Side-chain replacements in a minibinder against a Christensenella Rrf2 family transcriptional regulator

The binder covers a largely helical surface of an Rrf2 family transcriptional regulator from Christensenella, where nonpolar and aromatic side chains lie alongside several charged ones. The binder is a 63-residue miniprotein with three helices. Structures and outcomes alike come from computer prediction, and nothing has been measured in a laboratory.

Target sequence: MKKFQTTLGYALRILYYLGKNGERLATGTEISLALGISYEYLSKVLAKLRENSMIQSEQGRDGGYRIVKGIEQISVYEVIKAIEGTLELYESPKSACKYDGEDEIVRYFNDVKKQMEVYLKEMSVKDLFSQKTYLQERADAAKSC

Starting binder sequence: MGLTREELLRLLREAGDEDIPPAMRDFLLEMVEEDGDEDVLMIAAALMDAPMRRRRRERRRRS

Backbone model:
């Protein structure tokens, strides 16, 4: 159930960081320092993002990395797919269903997965890090009576 | 950035069926209870917010 890898979290943060820099290139060293990631681990994540055409690298003295399109145009679903390599957001319960009701249980979880995929496809990387909307209002209300 | 694990759990437990599909709420509760990683909390919070935004949009269209 908790199947998101640490790589996914860093990928999302790298994209957000680069997207906030506008058109300015950021070096691997800059990103490593900003996010607190070892350069070796960062290089692996950057390679995955580049392979999936989410970032570009430019070589040379003034080179670095830039996002291919704005973070408002990259869905969280796309990042999950690029990093995890699968469409599974969580492991489907492979419960040892011993009964004829197995189809209904499988349908139930597939419906939840499908709904979550719809939401993740509608959610941009920008939306993910800008969650000062409805949830923030709910959290503020819960603090006071 | 802001929501703590405890705040997110409280919001999920208090969410009604009109705010979020029950199956999704139960899944998110389990995800947050099992994993307190900051990235997991961020994704769970976003998934909770998405249906609430959609339901508000639907109410505006019905008027």
């Amino acid at each position: 159930m908790k199947k998101f890898q640490t790589t996914l979290g860093y990928a999302l943060r790298i994209l957000y960081y680069l997207g906030k820099n506008g058109e300015r290139l950021a070096t691997g060293t800059e990103i490593s320092l900003a996010l607190g990631i070892s350069y070796e681990y960062l290089s692996k994540v950057l390679a995955k993002l580049r392979e999936n055409s989410m970032i570009q690298s430019e070589q040379g003295r003034d080179g670095g990395y830039r996002i291919v399109k704005g973070i408002e145009q990259i869905s969280v679903y796309e990042v999950i797919k690029a990093i995890e390599g699968t469409l599974e957001l969580y492991e489907s319960p492979k419960s040892a269903c011993k009964y004829d009701g197995e189809d209904e249980i499988v349908r139930y979880f597939n419906d939840v997965k499908k709904q979550m995929e719809v939401y993740l496809k509608e959610m941009s990387v920008k939306d993910l890090f800008s969650q000062k909307t409805y949830l923030q209002e709910r959290a503020d209300a819960a603090k006071s009576c | 950035m802001g929501l703590t694990r405890e705040e997110l759990l409280r919001l999920l437990r208090e969410a009604g069926d009109e705010d979020i599909p029950p199956a999704m709420r139960d899944f998110l509760l389990e995800m947050v209870e099992e994993d307190g990683d900051e990235d997991v909390l961020m994704i769970a919070a976003a998934l909770m917010d998405a249906p609430m935004r959609r339901r508000r949009r639907e109410r505006r269209r019905r008027s």

At the start, binder helix 2 lies against target M1, Y108, V112 and M116, while helix 3 reaches from target R13 across L120 and M123 to Y134 and L135. Both helices touch target Y119. Each candidate is made from the current lead, initially the starting design, and compared with it. All replacements are in the binder.

1. D49S replaces a helix 3 aspartate that rests on target Y134 and L135 and hydrogen-bonds to the L135 backbone. The change is predicted to be neutral, and the current lead stays. Serine keeps the L135 contact and hydrogen-bonds to target Q131 instead, so one polar interaction may simply stand in for another.

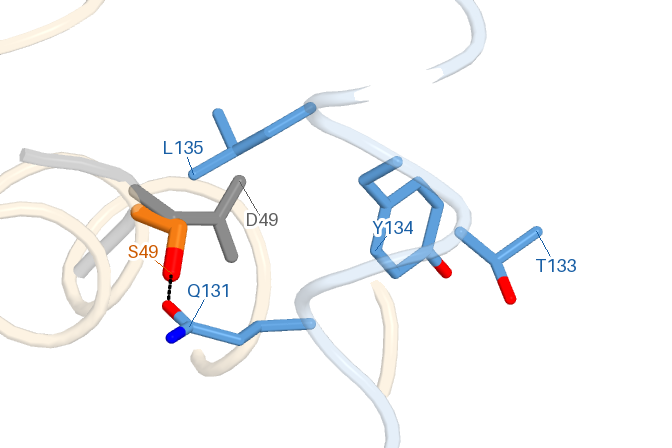
D49S, with the old side chain in gray, the new one in orange, and target Q131, T133, Y134 and L135 in blue. Each close-up shows one of several predicted models, with close polar atoms joined by dashes; only those that persist from model to model count as bonds in the text.

2. A46W/R54I alters helix 3, where A46 touches target M123 and R54 forms a salt bridge with target E122. The candidate ranks about level with the current lead and is set aside. Tryptophan adds contacts with target D127, Q131 and T133, while isoleucine trades the salt bridge for packing against target Y119. The gains and losses may cancel.

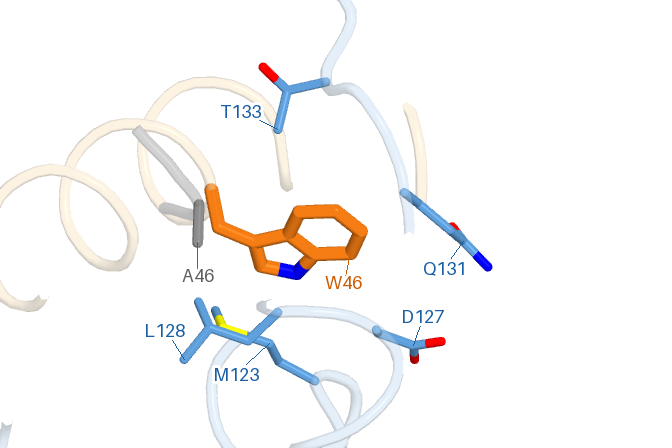
A46W beside target M123, D127, L128, Q131 and T133.

3. A50M lengthens a helix 3 side chain that sits against target Y119. It is expected neither to help nor to hurt, and alanine is retained. The binder cannot be placed reliably in this model, so no contacts are available to explain the result.

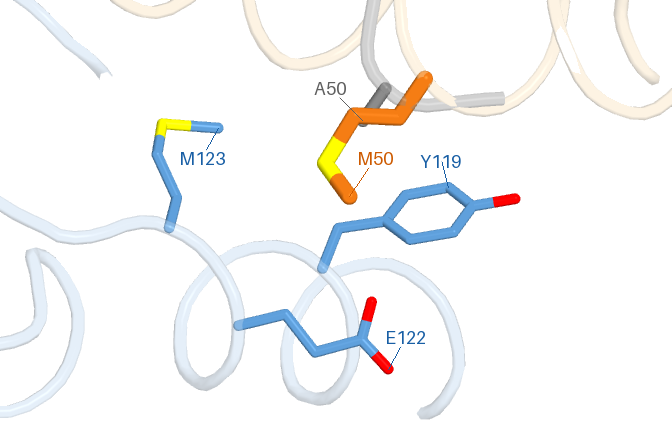
A50M near target Y119, E122 and M123.

4. A23K puts a positive charge on helix 2, where alanine touches target Y108 and V112. The replacement is predicted to strengthen binding, and this candidate becomes the current lead. K23 lies along Y108, hydrogen-bonds to it through its own backbone, and forms a salt bridge with target D111. Lysine probably suits the site because its hydrocarbon stem can cover the ring while its amine reaches the acid.

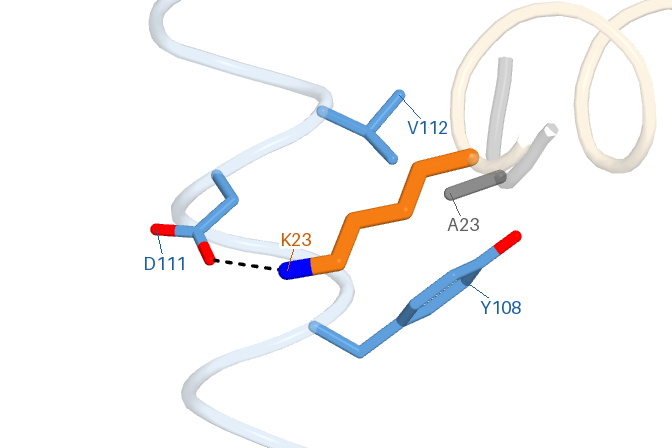
A23K with target Y108, D111 and V112.

5. A45F enlarges a helix 3 alanine that only grazes target L135. The candidate ranks lower and is dropped. The ring does reach target T133 and L135, but binder L47 loses target Y119 and binder D49 loses target Y134. The added bulk may make its own contacts at the expense of its neighbors.

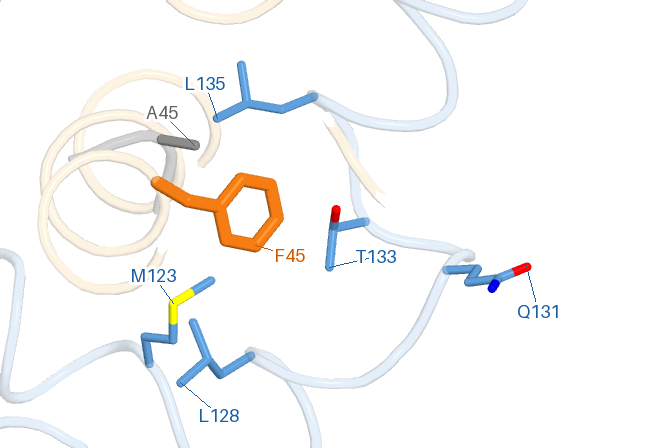
A45F near target L128, Q131, T133 and L135.

6. A45L/A46L replaces adjacent helix 3 alanines, the first at the fringe of target L135 and the second against target M123. The pair is predicted to destabilize the complex severely, so both alanines stay. No dependable binding arrangement emerges. Crowding is plausible, although position 46 accommodates tryptophan in candidate 2, and neither leucine is tested alone.

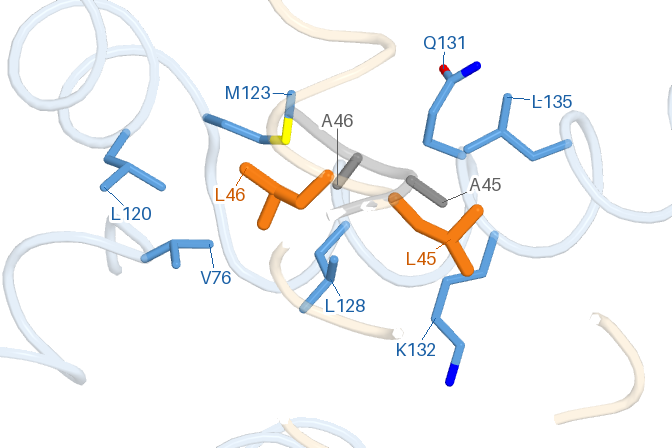
A45L/A46L among target V76, L120, M123, L128, Q131 and L135.

7. E30P/A50E changes a helix 2 glutamate that touches target M1 and the helix 3 alanine on target Y119. The combination is expected to hurt and is not kept. Its placement on the target is uncertain. Proline could disrupt helix 2, and the new glutamate could repel nearby target E122, but the effects cannot be separated.

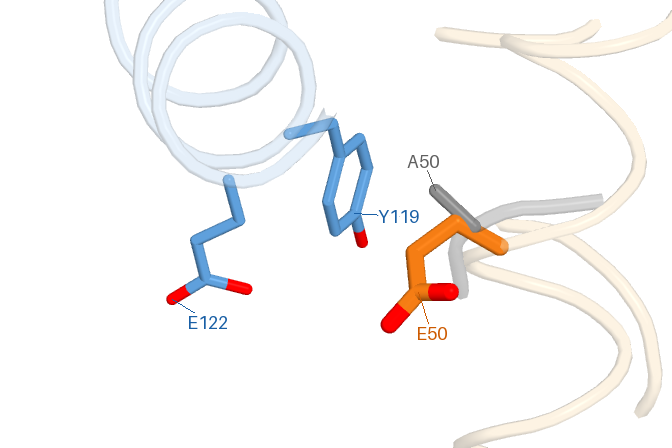
A50E beside target Y119 and E122.

8. F27Y/D49V involves both interface helices. Binder F27 nestles among target M1, L89, F109, V112 and M116, and D49 lies on target Y134 and L135. Together the replacements are predicted to stabilize the complex, and both join K23 in the current lead. Tyrosine keeps the same partners, valine retains Y134, and binder P21 and I43 pick up target Q115 and L12, respectively. An uncharged side chain at 49 may fit its surroundings better, though serine there is neutral, and the gain cannot be assigned to either replacement.

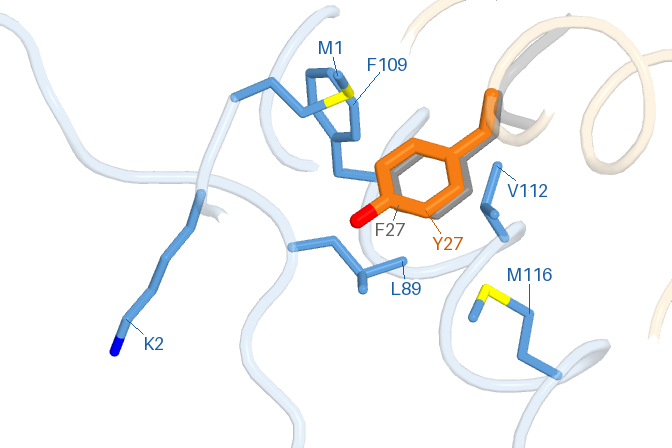
F27Y among target M1, L89, F109, V112 and M116.

9. M24K/D39T replaces a helix 2 methionine lying across target Q115, M116 and Y119, and a helix 3 aspartate that touches target G9 and forms a salt bridge with target R13. This candidate ranks far lower and is discarded. The model settles on no trustworthy arrangement. Placing a charge on a largely nonpolar patch and removing the partner of R13 are both plausible causes.

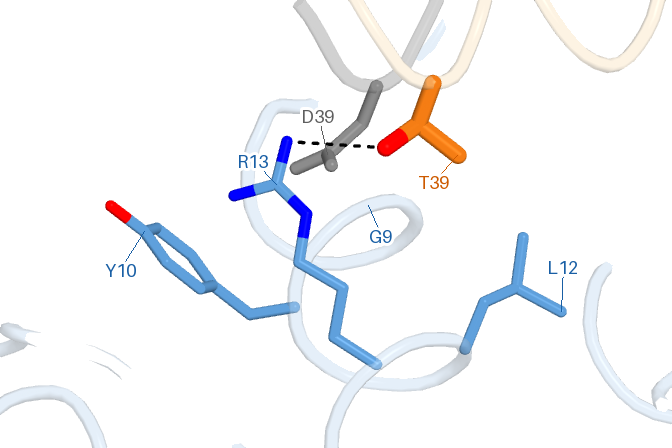
D39T near target G9, Y10, L12 and R13.

10. L47F introduces a ring in helix 3, where leucine contacts target L120 and M123. It is predicted to weaken binding greatly, and leucine remains. Phenylalanine keeps L120 but exchanges M123 for target M116. Elsewhere, binder E7 pairs with target K143 while approaching the like-charged D140. Since both side chains are nonpolar, the site probably selects for size and shape.

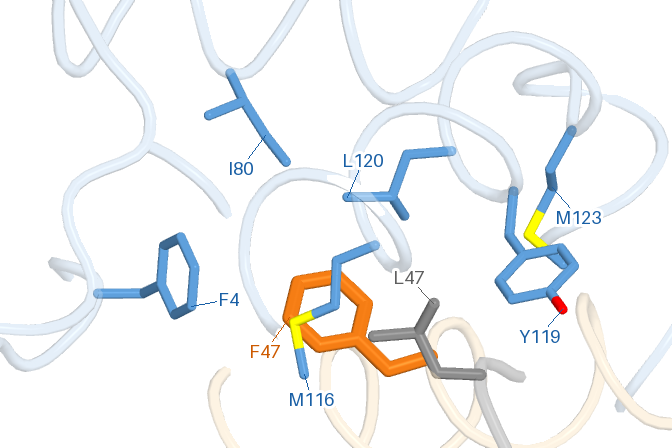
L47F among target F4, I80, M116, Y119, L120 and M123.

11. K23F exchanges the helix 2 lysine, which engages target Y108 and D111, for an aromatic residue. The change is predicted to be strongly deleterious and is rejected. The resulting geometry is unreliable, but phenylalanine cannot form the salt bridge. Because alanine also lacks that bridge and still gives a defined interface, the rigid ring may fit poorly as well.

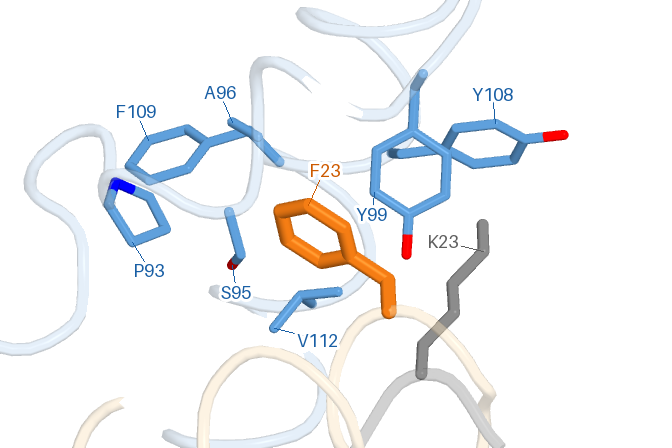
K23F near target S95, Y99, Y108, F109 and V112.

12. E30I/P51L places branched nonpolar residues where helix 2 meets target M1 and helix 3 meets target Y119. The candidate ranks far below the current lead and is not carried forward. Each new side chain keeps its predecessor's partner, yet binder D19 loses its salt bridge with target R138, P21 leaves target Q115, and A50 leaves Y119. These scattered losses suggest a disturbed fit, without identifying which replacement is responsible.

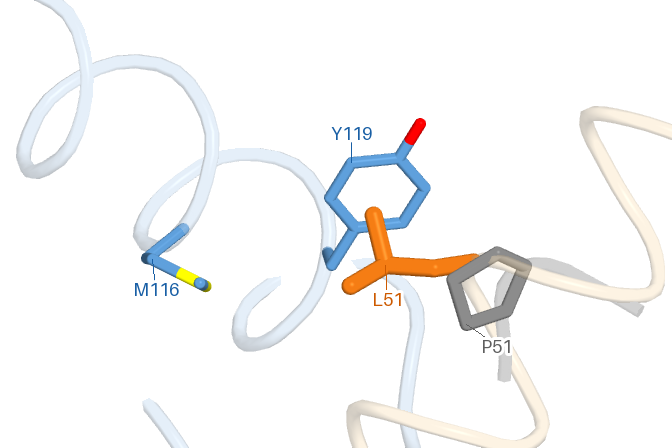
P51L beside target M116 and Y119.

13. R53L removes a helix 3 charge that makes only marginal contact with target D127 and Q131. It is expected to hurt substantially, so arginine stays. Leucine settles against Q131 and the binder shifts, with Y27 losing target M1 and L89 and E30 also losing M1. Arginine may help orient the binder through longer-range attraction to D127.

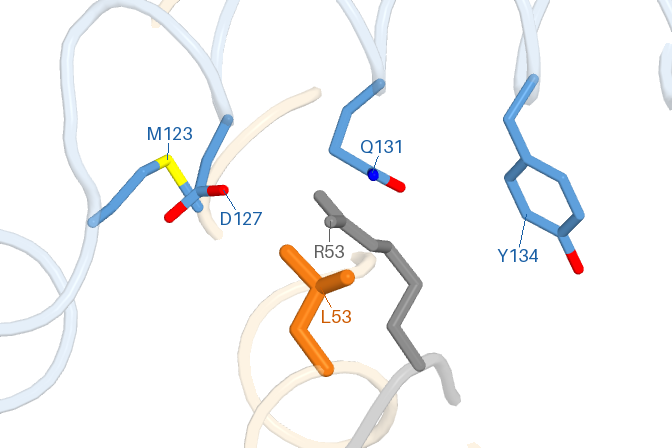
R53L near target M123, D127, Q131 and Y134.

14. I43F enlarges a helix 3 residue that touches target L8 and L12. The replacement is predicted to be beneficial and enters the current lead. The ring contacts target F4, I80, M116 and L120, and binder D39 and V40 now meet F4 in place of binder M31. This nonpolar pocket appears to have room that phenylalanine fills better than isoleucine.

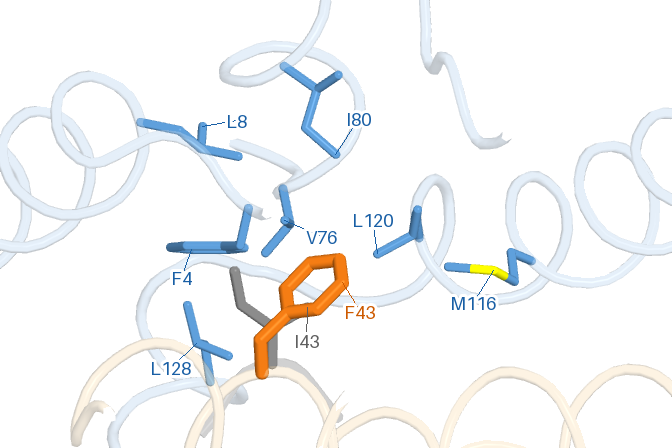
I43F among target F4, L8, V76, I80, M116 and L120.

15. P51R substitutes a long, charged side chain for the helix 3 proline resting on target Y119. It is predicted to destabilize the complex markedly and is not adopted. The binder's position is too uncertain for contacts to be read. Taken with the leucine in candidate 12, the result hints at limited room beside Y119.

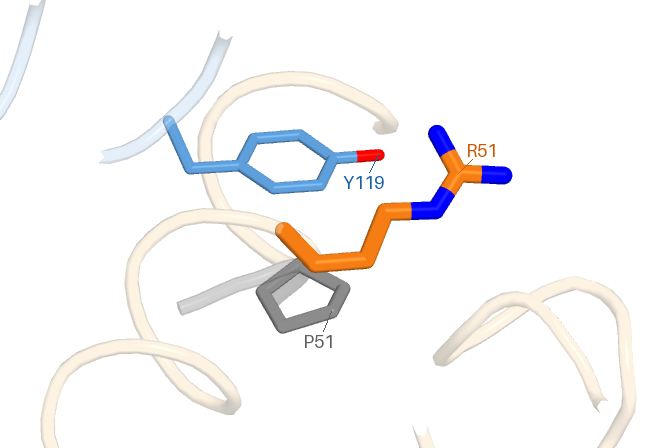
P51R next to target Y119.

16. A50Q/P51A changes neighboring helix 3 residues that both touch target Y119. The pair ranks higher and is carried forward in the current lead. Both keep Y119, and glutamine adds a hydrogen bond to target E122. The binder also shifts, bringing M24 onto target V112 and letting Y27 hydrogen-bond to the backbone of target M1, while E30 leaves M1. Glutamine can donate a side-chain hydrogen bond that methionine and glutamate cannot, and alanine is small and favors a helix, so either or both may contribute.

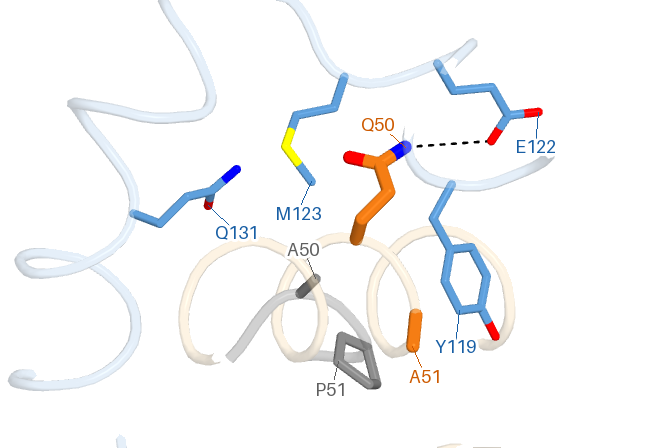
A50Q/P51A with target Y119, E122, M123 and Q131.

17. D19E lengthens an acidic loop residue that is only just within reach of target R138. The change is predicted to weaken binding, and aspartate is retained. Glutamate forms a salt bridge with R138, but binder Y27 loses its hydrogen bonds to the backbones of target M1 and Y90, and binder E34 loses its bond to target S92. The new ion pair apparently does not repay those losses.

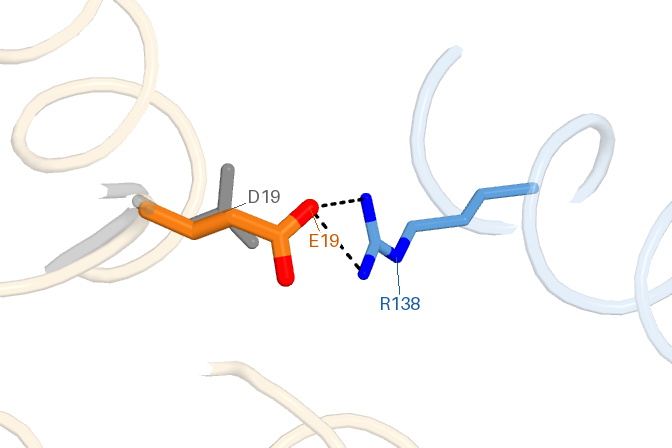
D19E next to target R138.

18. R57N replaces a helix 3 arginine that forms a salt bridge with target E122. The effect is predicted to be neutral, leaving the current lead unchanged. Asparagine makes no consistent contact with the target, and binder Q50 no longer packs against E122. The bridge seems dispensable, perhaps because binder R54 can pair with the same acid.

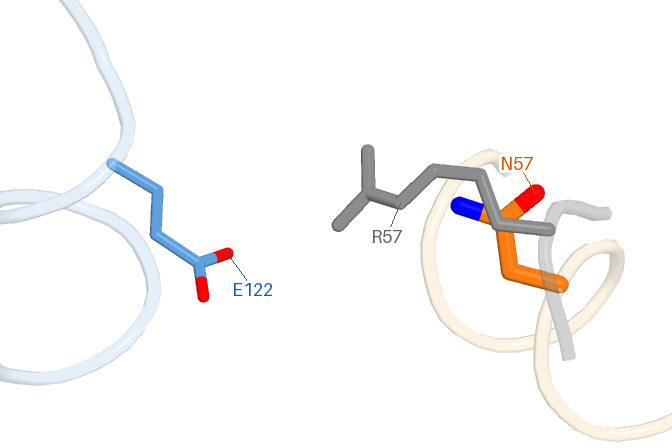
R57N near target E122.

19. P21I alters the loop before helix 2, where proline lightly brushes target Q115 and Y119. The candidate ranks far lower, and proline stays. No reliable placement is found, so contacts offer no explanation. Proline may hold the loop in a shape that positions helix 2.

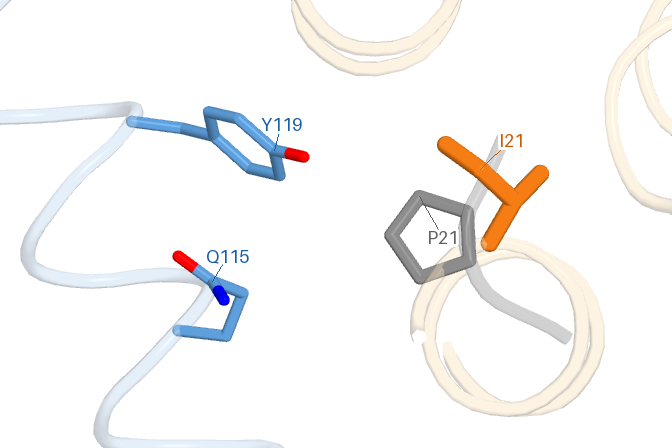
P21I near target Q115 and Y119.

The best design overall is candidate 16, which carries A23K/F27Y/I43F/D49V/A50Q/P51A. It ranks far higher than the starting design, and its interface is predicted with confidence.

Final binder sequence: MGLTREELLRLLREAGDEDIPPKMRDYLLEMVEEDGDEDVLMFAAALMVQAMRRRRRERRRRS

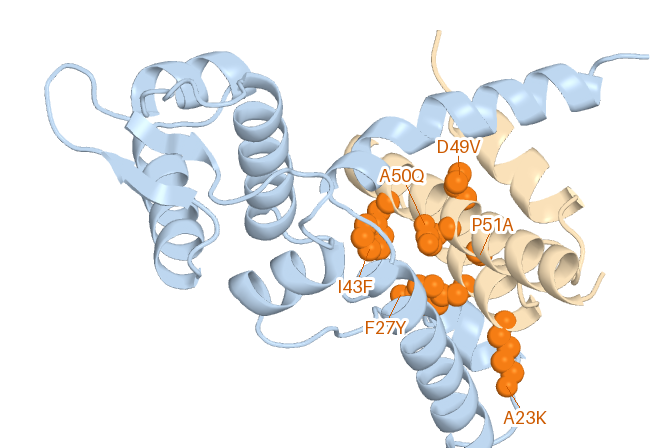
The final complex, with the target in pale blue, the binder in pale orange, and side chains that differ from the start as orange spheres.

Against this target, the predictions favor a closely fitted nonpolar center. On binder helix 2, M24 covers target V112, M116 and Y119, while an aromatic ring at 27 lies among target M1, L89 and F109, with tyrosine also bonding to the target backbone. On helix 3, M42 meets target L128 and F129, L47 spans target M116, Y119, L120 and M123, and V49 lies by target Y134 and L135. Position 43 favors phenylalanine, which rests on target V76 and L128 in the final model, whereas position 47 strongly favors leucine over that same ring.

Around this center, the predictions favor complementary polar groups. The clearest case is lysine at binder position 23, facing target Y108 and D111. Aspartate at 39 opposite target R13, glutamine at 50 opposite target E122, and a small residue at 51 also belong to the favored pattern, although they are supported mainly by paired replacements.

The predictions argue against phenylalanine at binder positions 23, 45 and 47, a long side chain at 51, and a longer acid at 19. They also favor keeping binder P21 and R53, despite their slight contact with the target. A new contact alone is no assurance of stronger predicted binding, since it can come at the cost of the fit elsewhere.